The target was the thiosulfate oxidation carrier protein SoxY from Hyphomicrobium.

Target sequence: MLDRRTFLLHASAAAALMVLLDGVRAEAAAEESAEFKASLEALLGKATPQEAGLMLDLPESVDNGDYVPVALAVDSSMTPESYVEAVHLLSTANPRAAVATFRFTLLSGKARVTSRMRLAKTQDVVAIAELSDGRILMTRRKVDVKVGGCGI

Starting nanobody, numbered sequentially along the chain: QVQLQESGGGLVQPGGSLRLSCAASGFTFKDYFMSWVRQAPGEGREWVSFILPITNSTYYADSVKGRFTIARDNVKNTLYLLMDSLKSDDTAVYYCAKDGSSYDDDDYDYWGQGTQVTVSS

Computed backbone of the complex, before any changes:
């Protein structure tokens, strides 16, 4: 009959849970730069972009913003009737918004790329695909960055 | 040198299952798109499935969706295709493919010799 309820240990666990709950919200993305907004407007013009068919593969979080892996793919048959002309990567808060442009032709066969990029801080990465039939595809992903990559 | 070796094909009855494997070497396996492509007799190559390199998200052709599962093991550098509910239309040579480019639009496609899958009653 020596059952000892260690109720004090449960109080310690509750305190630890409170600390974890305080970190539920990830760091908010930085304010979008004027250069990003201008680049986005130039690429979209008056088009209404579609999200479906453009895949942007990025980690949810990185410790080091100097070496952020990125992959992208467009769901396209790559035929003369419909193919991907370009995919643009923009950062919303780097000193230079335009990260890269990948251009494709029918000889490419596929609209798929793996690469890496630098992110100065927690922000969105925006991908924009231009299709030969005039469609614009767009998607974005937030990346949490613990130590920013200074690309200046 | 990039090498891809497919295995696991064979003869099965309709409704049967197979697991295809692709042993990869000569590149950093985890950094690339990996795909399965198939070719039936007298037809062009048909994309079957691919897997993204960073999050490992998977995508399938409509003809196999719900029946096939692509997976990768980055420790063993091996790509898998788990095929369930096989139909006669799935009869083909199945190829494992390494997709991707490095830097400025380099586009190197590599695939193996393929493995035959035959679905016959």
């Amino acid at each position: 009959m020596l059952d000892r309820r260690t109720f004090l240990l449960h109080a310690s666990a509750a305190a630890a849970l409170m600390v974890l709950l305080d970190g539920v919200r990830a760091e908010a993305a930085a304010e979008e730069s004027a250069e990003f907004k201008a680049s986005l407007e130039a690429l979209l013009g008056k088009a209404t972009p579609q999200e479906a068919g453009l895949m942007l593969d990025l980690p949810e979080s990185v410790d080091n913003g100097d070496y952020v892996p990125v992959a992208l793919a467009v769901d396209s048959s790559m035929t003369p009737e419909s193919y991907v002309e370009a995919v643009h990567l923009l950062s919303t808060a780097n000193p230079r918004a335009a990260v890269a442009t990948f251009r494709f032709t029918l000889l490419s066969g596929k609209a798929r790329v793996t690469s890496r990029m630098r992110l100065a801080k927690t922000q969105d990465v925006v991908a924009i695909a231009e299709l030969s039939d005039g469609r614009i595809l767009m998607t974005r992903r937030k990346v949490d960055v613990k130590v920013g990559g200074c690309g200046i | 040198q990039v090498q891809l070796q497919e295995s696991g094909g064979g003869l099965v009855q309709p409704g049967g299952s197979l697991r295809l494997s692709c042993a990869a070497s000569g590149f950093t396996f985890k950094d690339y798109f990996m795909s399965w492509v198939r070719q039936a007799p007298g037809e062009g190559r048909e994309w079957v499935s691919f897997i993204l390199p960073i999050t490992n998200s998977t995508y399938y052709a409509d003809s196999v969706k719900g029946r096939f599962t692509i997976a990768r093991d980055n420790v063993k550098n091996t790509l898998y295709l788990l095929m369930d509910s096989l139909k006669s239309d799935d009869t083909a040579v199945y190829y494992c493919a390494k997709d991707g480019s490095s830097y400025d639009d380099d586009d190197y496609d590599y695939w193996g010799q393929g493995t035959q899958v035959t679905v016959s009653s």

All structures and binding effects are computational predictions, with no experimental measurement behind them.

## Round 1: F50D

The CDR2 edit F50D made no appreciable difference in silico. Binder F50 had rested against target M55 and R112, whereas the aspartate formed a salt bridge with R112 and gave up the methionine. The bridge from binder D109 to target K110 also disappeared. Gains and losses may have cancelled, and the starting design remained the parent.

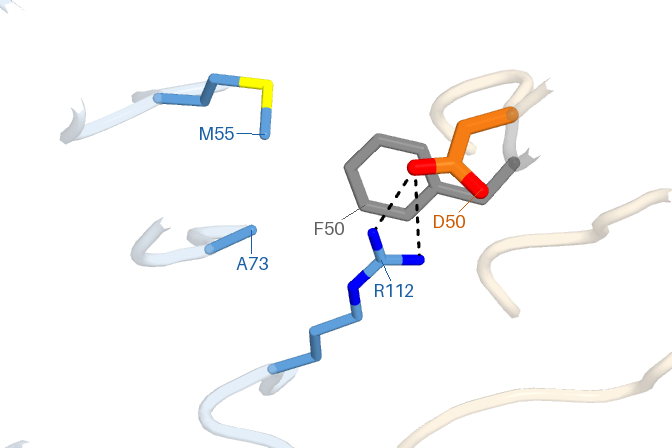
F50D beside target M55, A73 and R112, with the old side chain in gray, the new one in orange and target residues in blue. The close-ups each come from a single predicted structure, whose polar contacts are dashed; only those that persist from model to model count as bonds in the text.

## Round 2: F33Y and L52N

Combining F33Y in CDR1 with L52N in CDR2 had a strongly negative predicted effect. Binder F33 had lain across two target strands, at A71 to A73 and R112 to T114, while L52 leaned on target D57. Both edits added polarity, which may have been costly in closely packed positions. The variant could not be placed reliably, and this round could not separate the two edits.

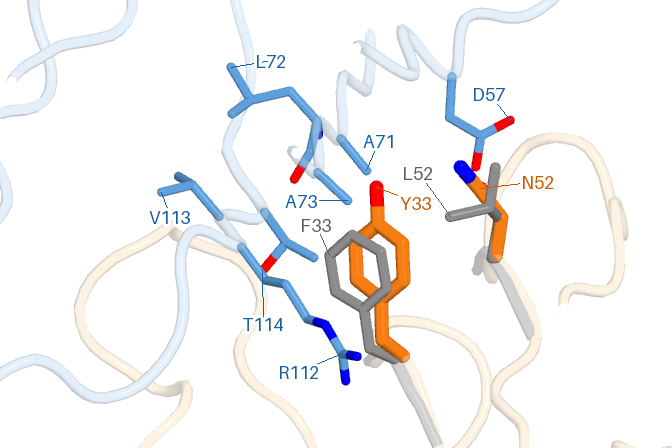
F33Y and L52N laid onto the parent's pose, with target D57, A71 to A73 and R112 to T114.

## Round 3: I54A

With I54A in CDR2, the design underperformed the parent by a wide margin in silico. The isoleucine had covered target D57 to P59 and P69 to A71, and made a backbone hydrogen bond to D57. No dependable binding geometry emerged for the variant, but alanine was probably too small to fill this largely nonpolar patch.

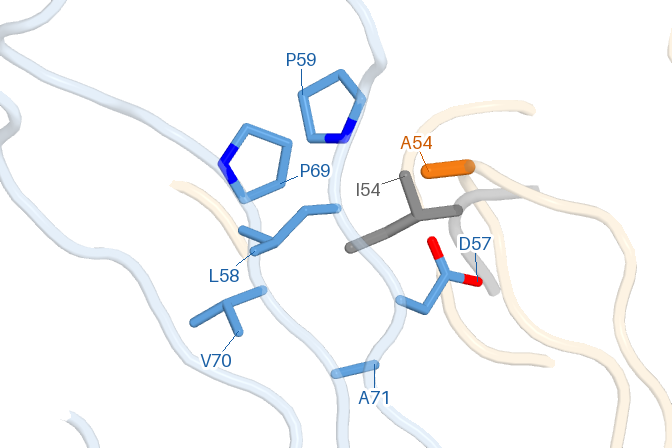
I54A among target D57, L58, P59, P69, V70 and A71.

## Round 4: S101W

The predicted effect of S101W in CDR3 was neutral. The serine had only grazed target R112 to T114, and the tryptophan settled against target A73, V74 and D75. Meanwhile, binder D109 lost its salt bridge to target K110, which may have offset the added packing. The edit was not kept.

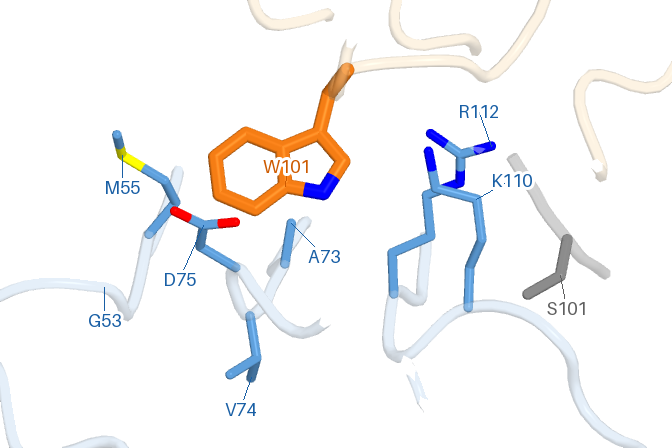
S101W with the parent laid onto the new pose, near target A73, V74, D75, K110 and R112.

## Round 5: F33Y

On its own, the CDR1 edit F33Y underperformed the parent in silico. Tyrosine added only a hydroxyl to the ring that had spanned the target strands bearing A71 and R112, yet the binder's placement became uncertain. That hydroxyl may have lacked room or a hydrogen-bond partner. The loss was smaller than in round 2, suggesting that L52N had done additional harm there.

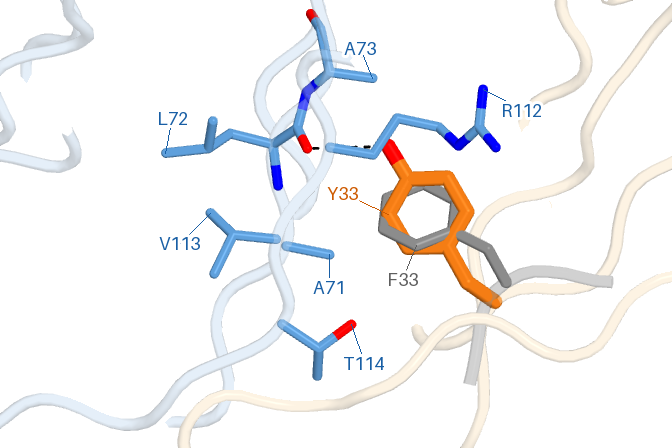
F33Y against target A71 to A73 and R112 to T114.

## Round 6: L52K and D105I

L52K in CDR2 and D105I in CDR3 together had a large negative predicted effect. Binder L52 had touched target D57, while D105 had no lasting contact with the target. A lysine might have been expected to pair with D57, but the variant gave no trustworthy arrangement in which to check. Its place at the interface made position 52 the likelier cause, although neither edit was isolated.

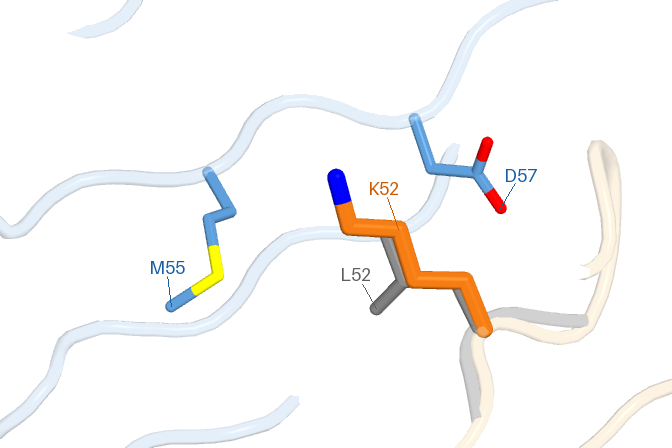
L52K next to target M55 and D57.

## Round 7: D105E and Y108R

The variant carrying D105E and Y108R, both in CDR3, outperformed the parent in silico. Neither position held a steady target contact before or after, so the contacts did not explain the gain. A longer acidic side chain and a new positive charge might have altered the conformation of this aspartate-rich loop, but neither edit could be credited alone. Both were carried forward in the new parent.

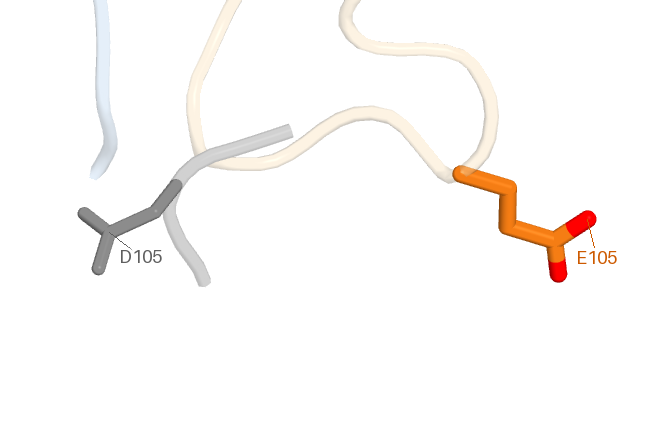
D105E with the previous parent laid onto the new pose, and no target residue near enough to be drawn.

## Round 8: F33L and L52N

Pairing F33L in CDR1 with L52N in CDR2 produced a design that badly underperformed the new parent in silico. Leucine kept binder position 33 hydrophobic but removed the flat ring that had covered the target strands around A71 and R112. Asparagine again put an amide where leucine had met target D57. The complex could not be modelled with confidence, and either edit or both could have been responsible.

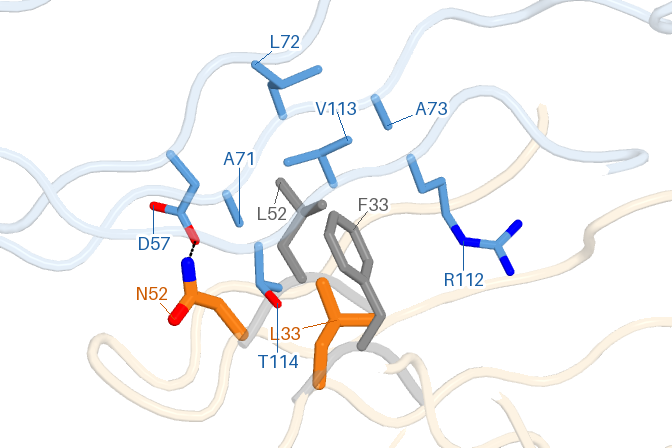
F33L and L52N with target D57, A71 to A73 and R112 to T114.

## Round 9: L52I

For L52I in CDR2, the predicted effect was sharply negative. Isoleucine lay against target D57 just as leucine had, so the contacts offered no explanation. One possibility is that branching closer to the backbone fitted this part of the loop poorly. Matching leucine's size and hydrophobicity was not enough.

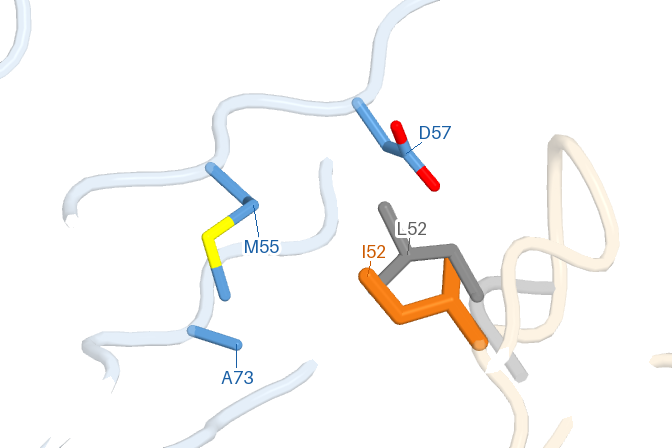
L52I near target M55, D57 and A73.

## Round 10: F33Y

F33Y, now made in the parent carrying E105 and R108, underperformed heavily in silico. The CDR1 phenylalanine had covered the same target strands as before, and the tyrosine variant again had no reliable placement. A loss in both backgrounds strengthened the inference that this site disfavored a hydroxyl at the tip of the ring.

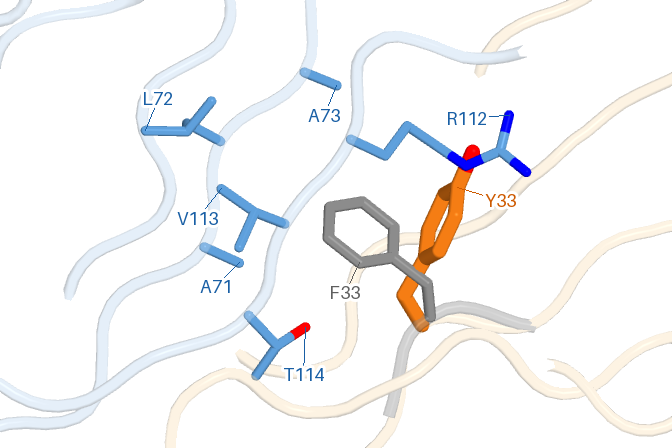
F33Y laid onto the parent's pose, beside target A71 to A73 and R112 to T114.

## Round 11: D31E

The CDR1 edit D31E left the design level with the parent in silico. The aspartate had brushed target T114 and R116, and the glutamate made only glancing contact with T114. Keeping the charge at such a peripheral position probably changed little, and the parent retained D31.

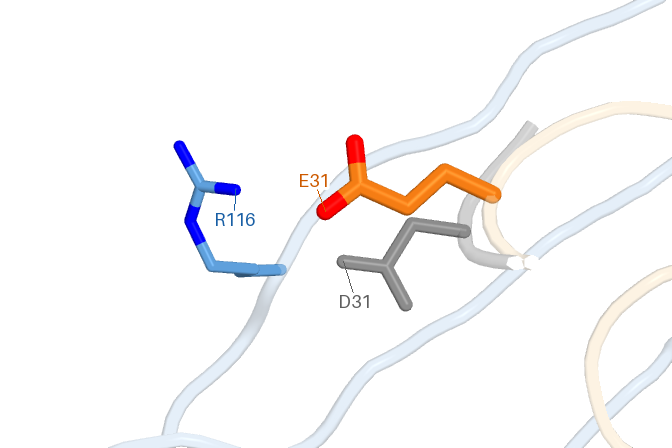
D31E with target R116.

## Round 12: F50W and I54L

Made together in CDR2, F50W and I54L had essentially no predicted effect. Tryptophan met target M55, A73 and R112, as phenylalanine did in this parent. Leucine preserved the backbone hydrogen bond to target D57 and the packing against D57, P69 and V70, while trading L58 and P59 for A71. Both positions appeared to accept a related hydrophobic residue, although opposing effects could have cancelled. Neither edit was kept.

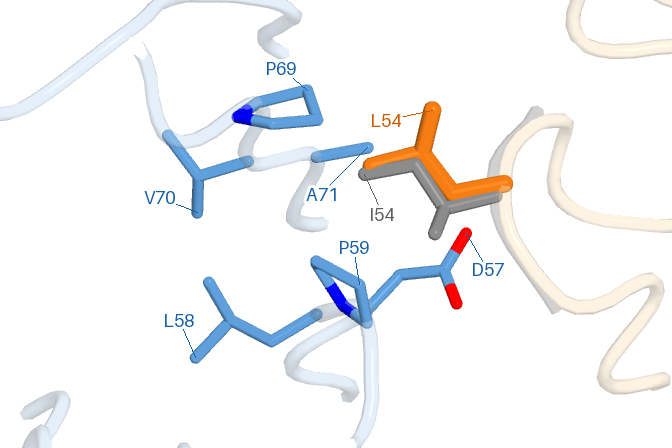
I54L among target D57 to P59 and P69 to A71.

## Round 13: P53E

P53E in CDR2 performed about as well as the parent in silico. Proline had sat against target A71. Glutamate instead formed a salt bridge with target R112, a hydrogen bond to T114 and a backbone hydrogen bond to D57, and binder W47 gained contact with target R112.

However, the new carboxylate lay near the like charge of target D57, and binder F33 lost its contacts with target A71, A73 and T114. Repulsion and lost packing plausibly used up the benefit of the new bonds, and P53 stayed.

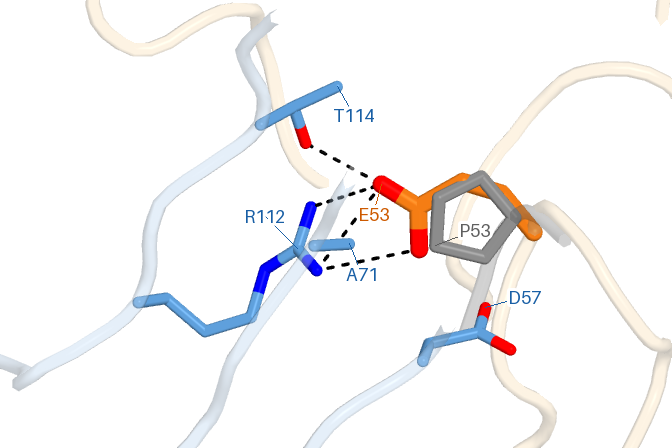
P53E with target D57, A71, R112 and T114.

## Round 14: D99L

The predicted effect of D99L in CDR3 was positive. The aspartate had formed salt bridges with target K110 and R112, whereas leucine simply rested against R112. That arginine also gained a backbone hydrogen bond from binder G100 and a salt bridge with binder D109.

Arginine has a nonpolar stem as well as a charged tip, so the gain may have come from leucine supplying packing while its neighbors took over the polar interactions. D99L joined D105E and Y108R in the parent.

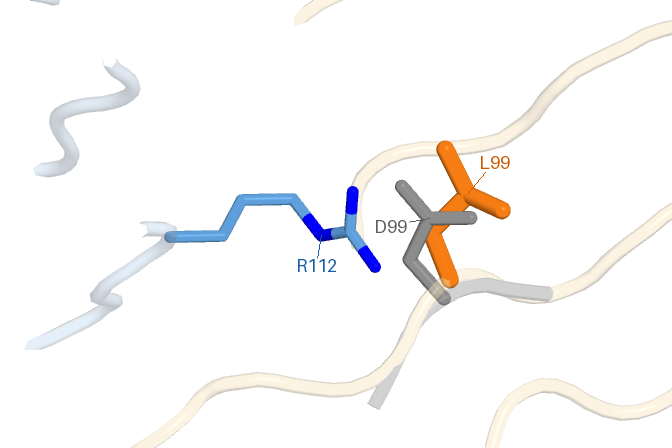
D99L beside target R112, with the previous parent laid onto the new pose.

## Round 15: D109G

With D109G in CDR3, the design greatly underperformed the updated parent in silico. Binder D109 had formed salt bridges with both target K110 and R112, and without it the binding geometry was unresolved. With D99 already replaced, the edit probably removed the main counter-charge for this basic pair. Glycine may also have loosened the loop.

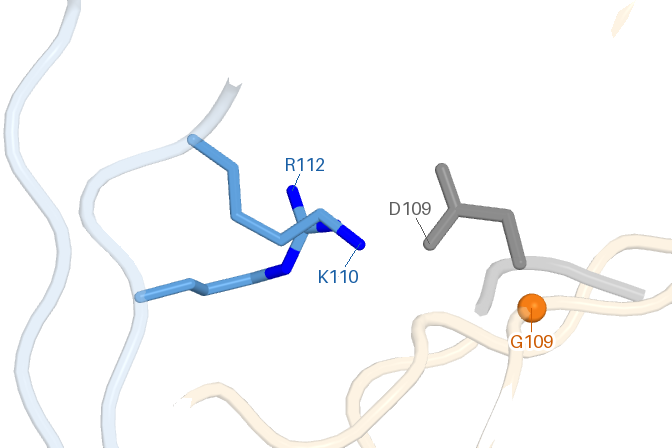
D109G laid onto the parent's pose, with target K110 and R112.

## Round 16: I54R

A large negative predicted effect followed I54R in CDR2. Isoleucine had occupied the patch formed by target D57 to P59 and P69 to A71, and the arginine variant could not be positioned with any certainty. Despite the nearby acid, a long charged side chain seemed ill suited to this surface. Together with the alanine and leucine variants, this pointed to a need for nonpolar bulk.

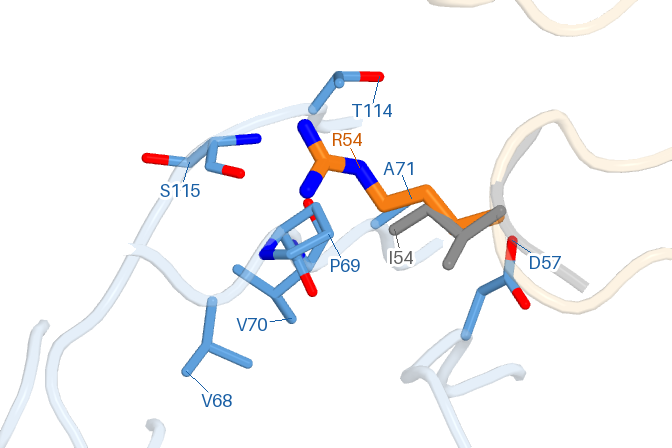
I54R laid onto the parent's pose, near target D57, V68 to A71, T114 and S115.

## Round 17: L99Y and R108K

The CDR3 pair L99Y and R108K underperformed the parent severely in silico. Tyrosine reached target K110 as well as R112, while lysine lost the faint contact that binder R108 had made with K110 in this parent. The binder shifted, bringing its F50 against target A73 and its S102 into hydrogen bonds with the backbone of target T114.

In exchange, binder F33 and I54 both lost target A71, and binder G100 lost its hydrogen bond to target R112. The shift may have cost more than the new contacts returned, though it could not be assigned to either edit. Both were dropped.

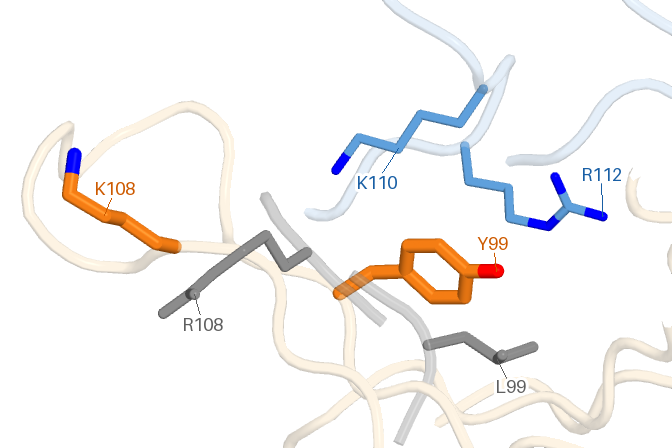
L99Y and R108K with target K110 and R112.

## The best design

The best design was the parent established in round 14, carrying D99L, D105E and Y108R. It far outperformed the starting nanobody in silico, and its interface was predicted with moderate confidence.

Final sequence: QVQLQESGGGLVQPGGSLRLSCAASGFTFKDYFMSWVRQAPGEGREWVSFILPITNSTYYADSVKGRFTIARDNVKNTLYLLMDSLKSDDTAVYYCAKLGSSYDEDDRDYWGQGTQVTVSS

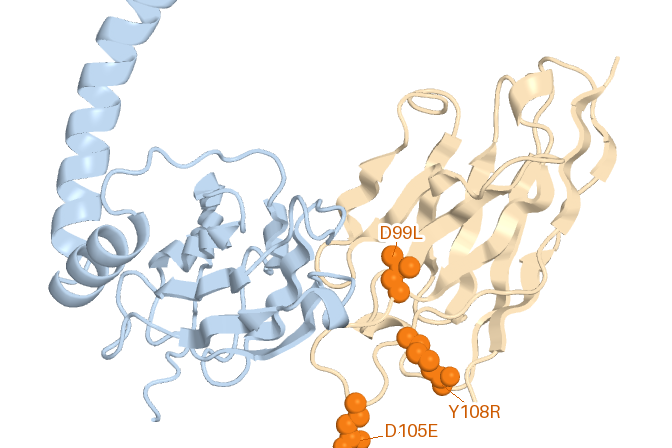
The whole final complex, with the target in pale blue, the binder in pale orange and the side chains that differ from the start as orange spheres.

## What SoxY wants from a binder

The predictions favored closely fitting hydrophobic residues in CDR1 and CDR2. Binder position 33 did best as phenylalanine, lying over target A71, A73 and R112, and position 52 as leucine beside target D57. Position 54 called for a bulky aliphatic residue near target P59 and P69 to A71: isoleucine, or possibly leucine, which was tried only alongside F50W. Around these, binder F50 and Y59 covered target M55, and binder I54 and T55 hydrogen-bonded to target D57.

In CDR3, the predictions favored leucine at 99 against target R112, with binder D109 pairing with target K110 and R112. In the final model, binder G100, S101, S102, Y103 and D107 added hydrogen bonds involving backbone atoms at target R103, K110, R112 and T114, and binder S102 and Y103 lay against target F104 and F102, respectively. Binder E105 and R108 were favored as a pair, for reasons the contacts did not reveal.

The predictions argued against tyrosine at binder position 33, even a conservative replacement of L52, a very small or positively charged residue at 54, and the loss of D109. New contacts at binder positions 50, 53 and 101 came with losses elsewhere and brought no net predicted gain, so an added interaction is best judged by what it displaces.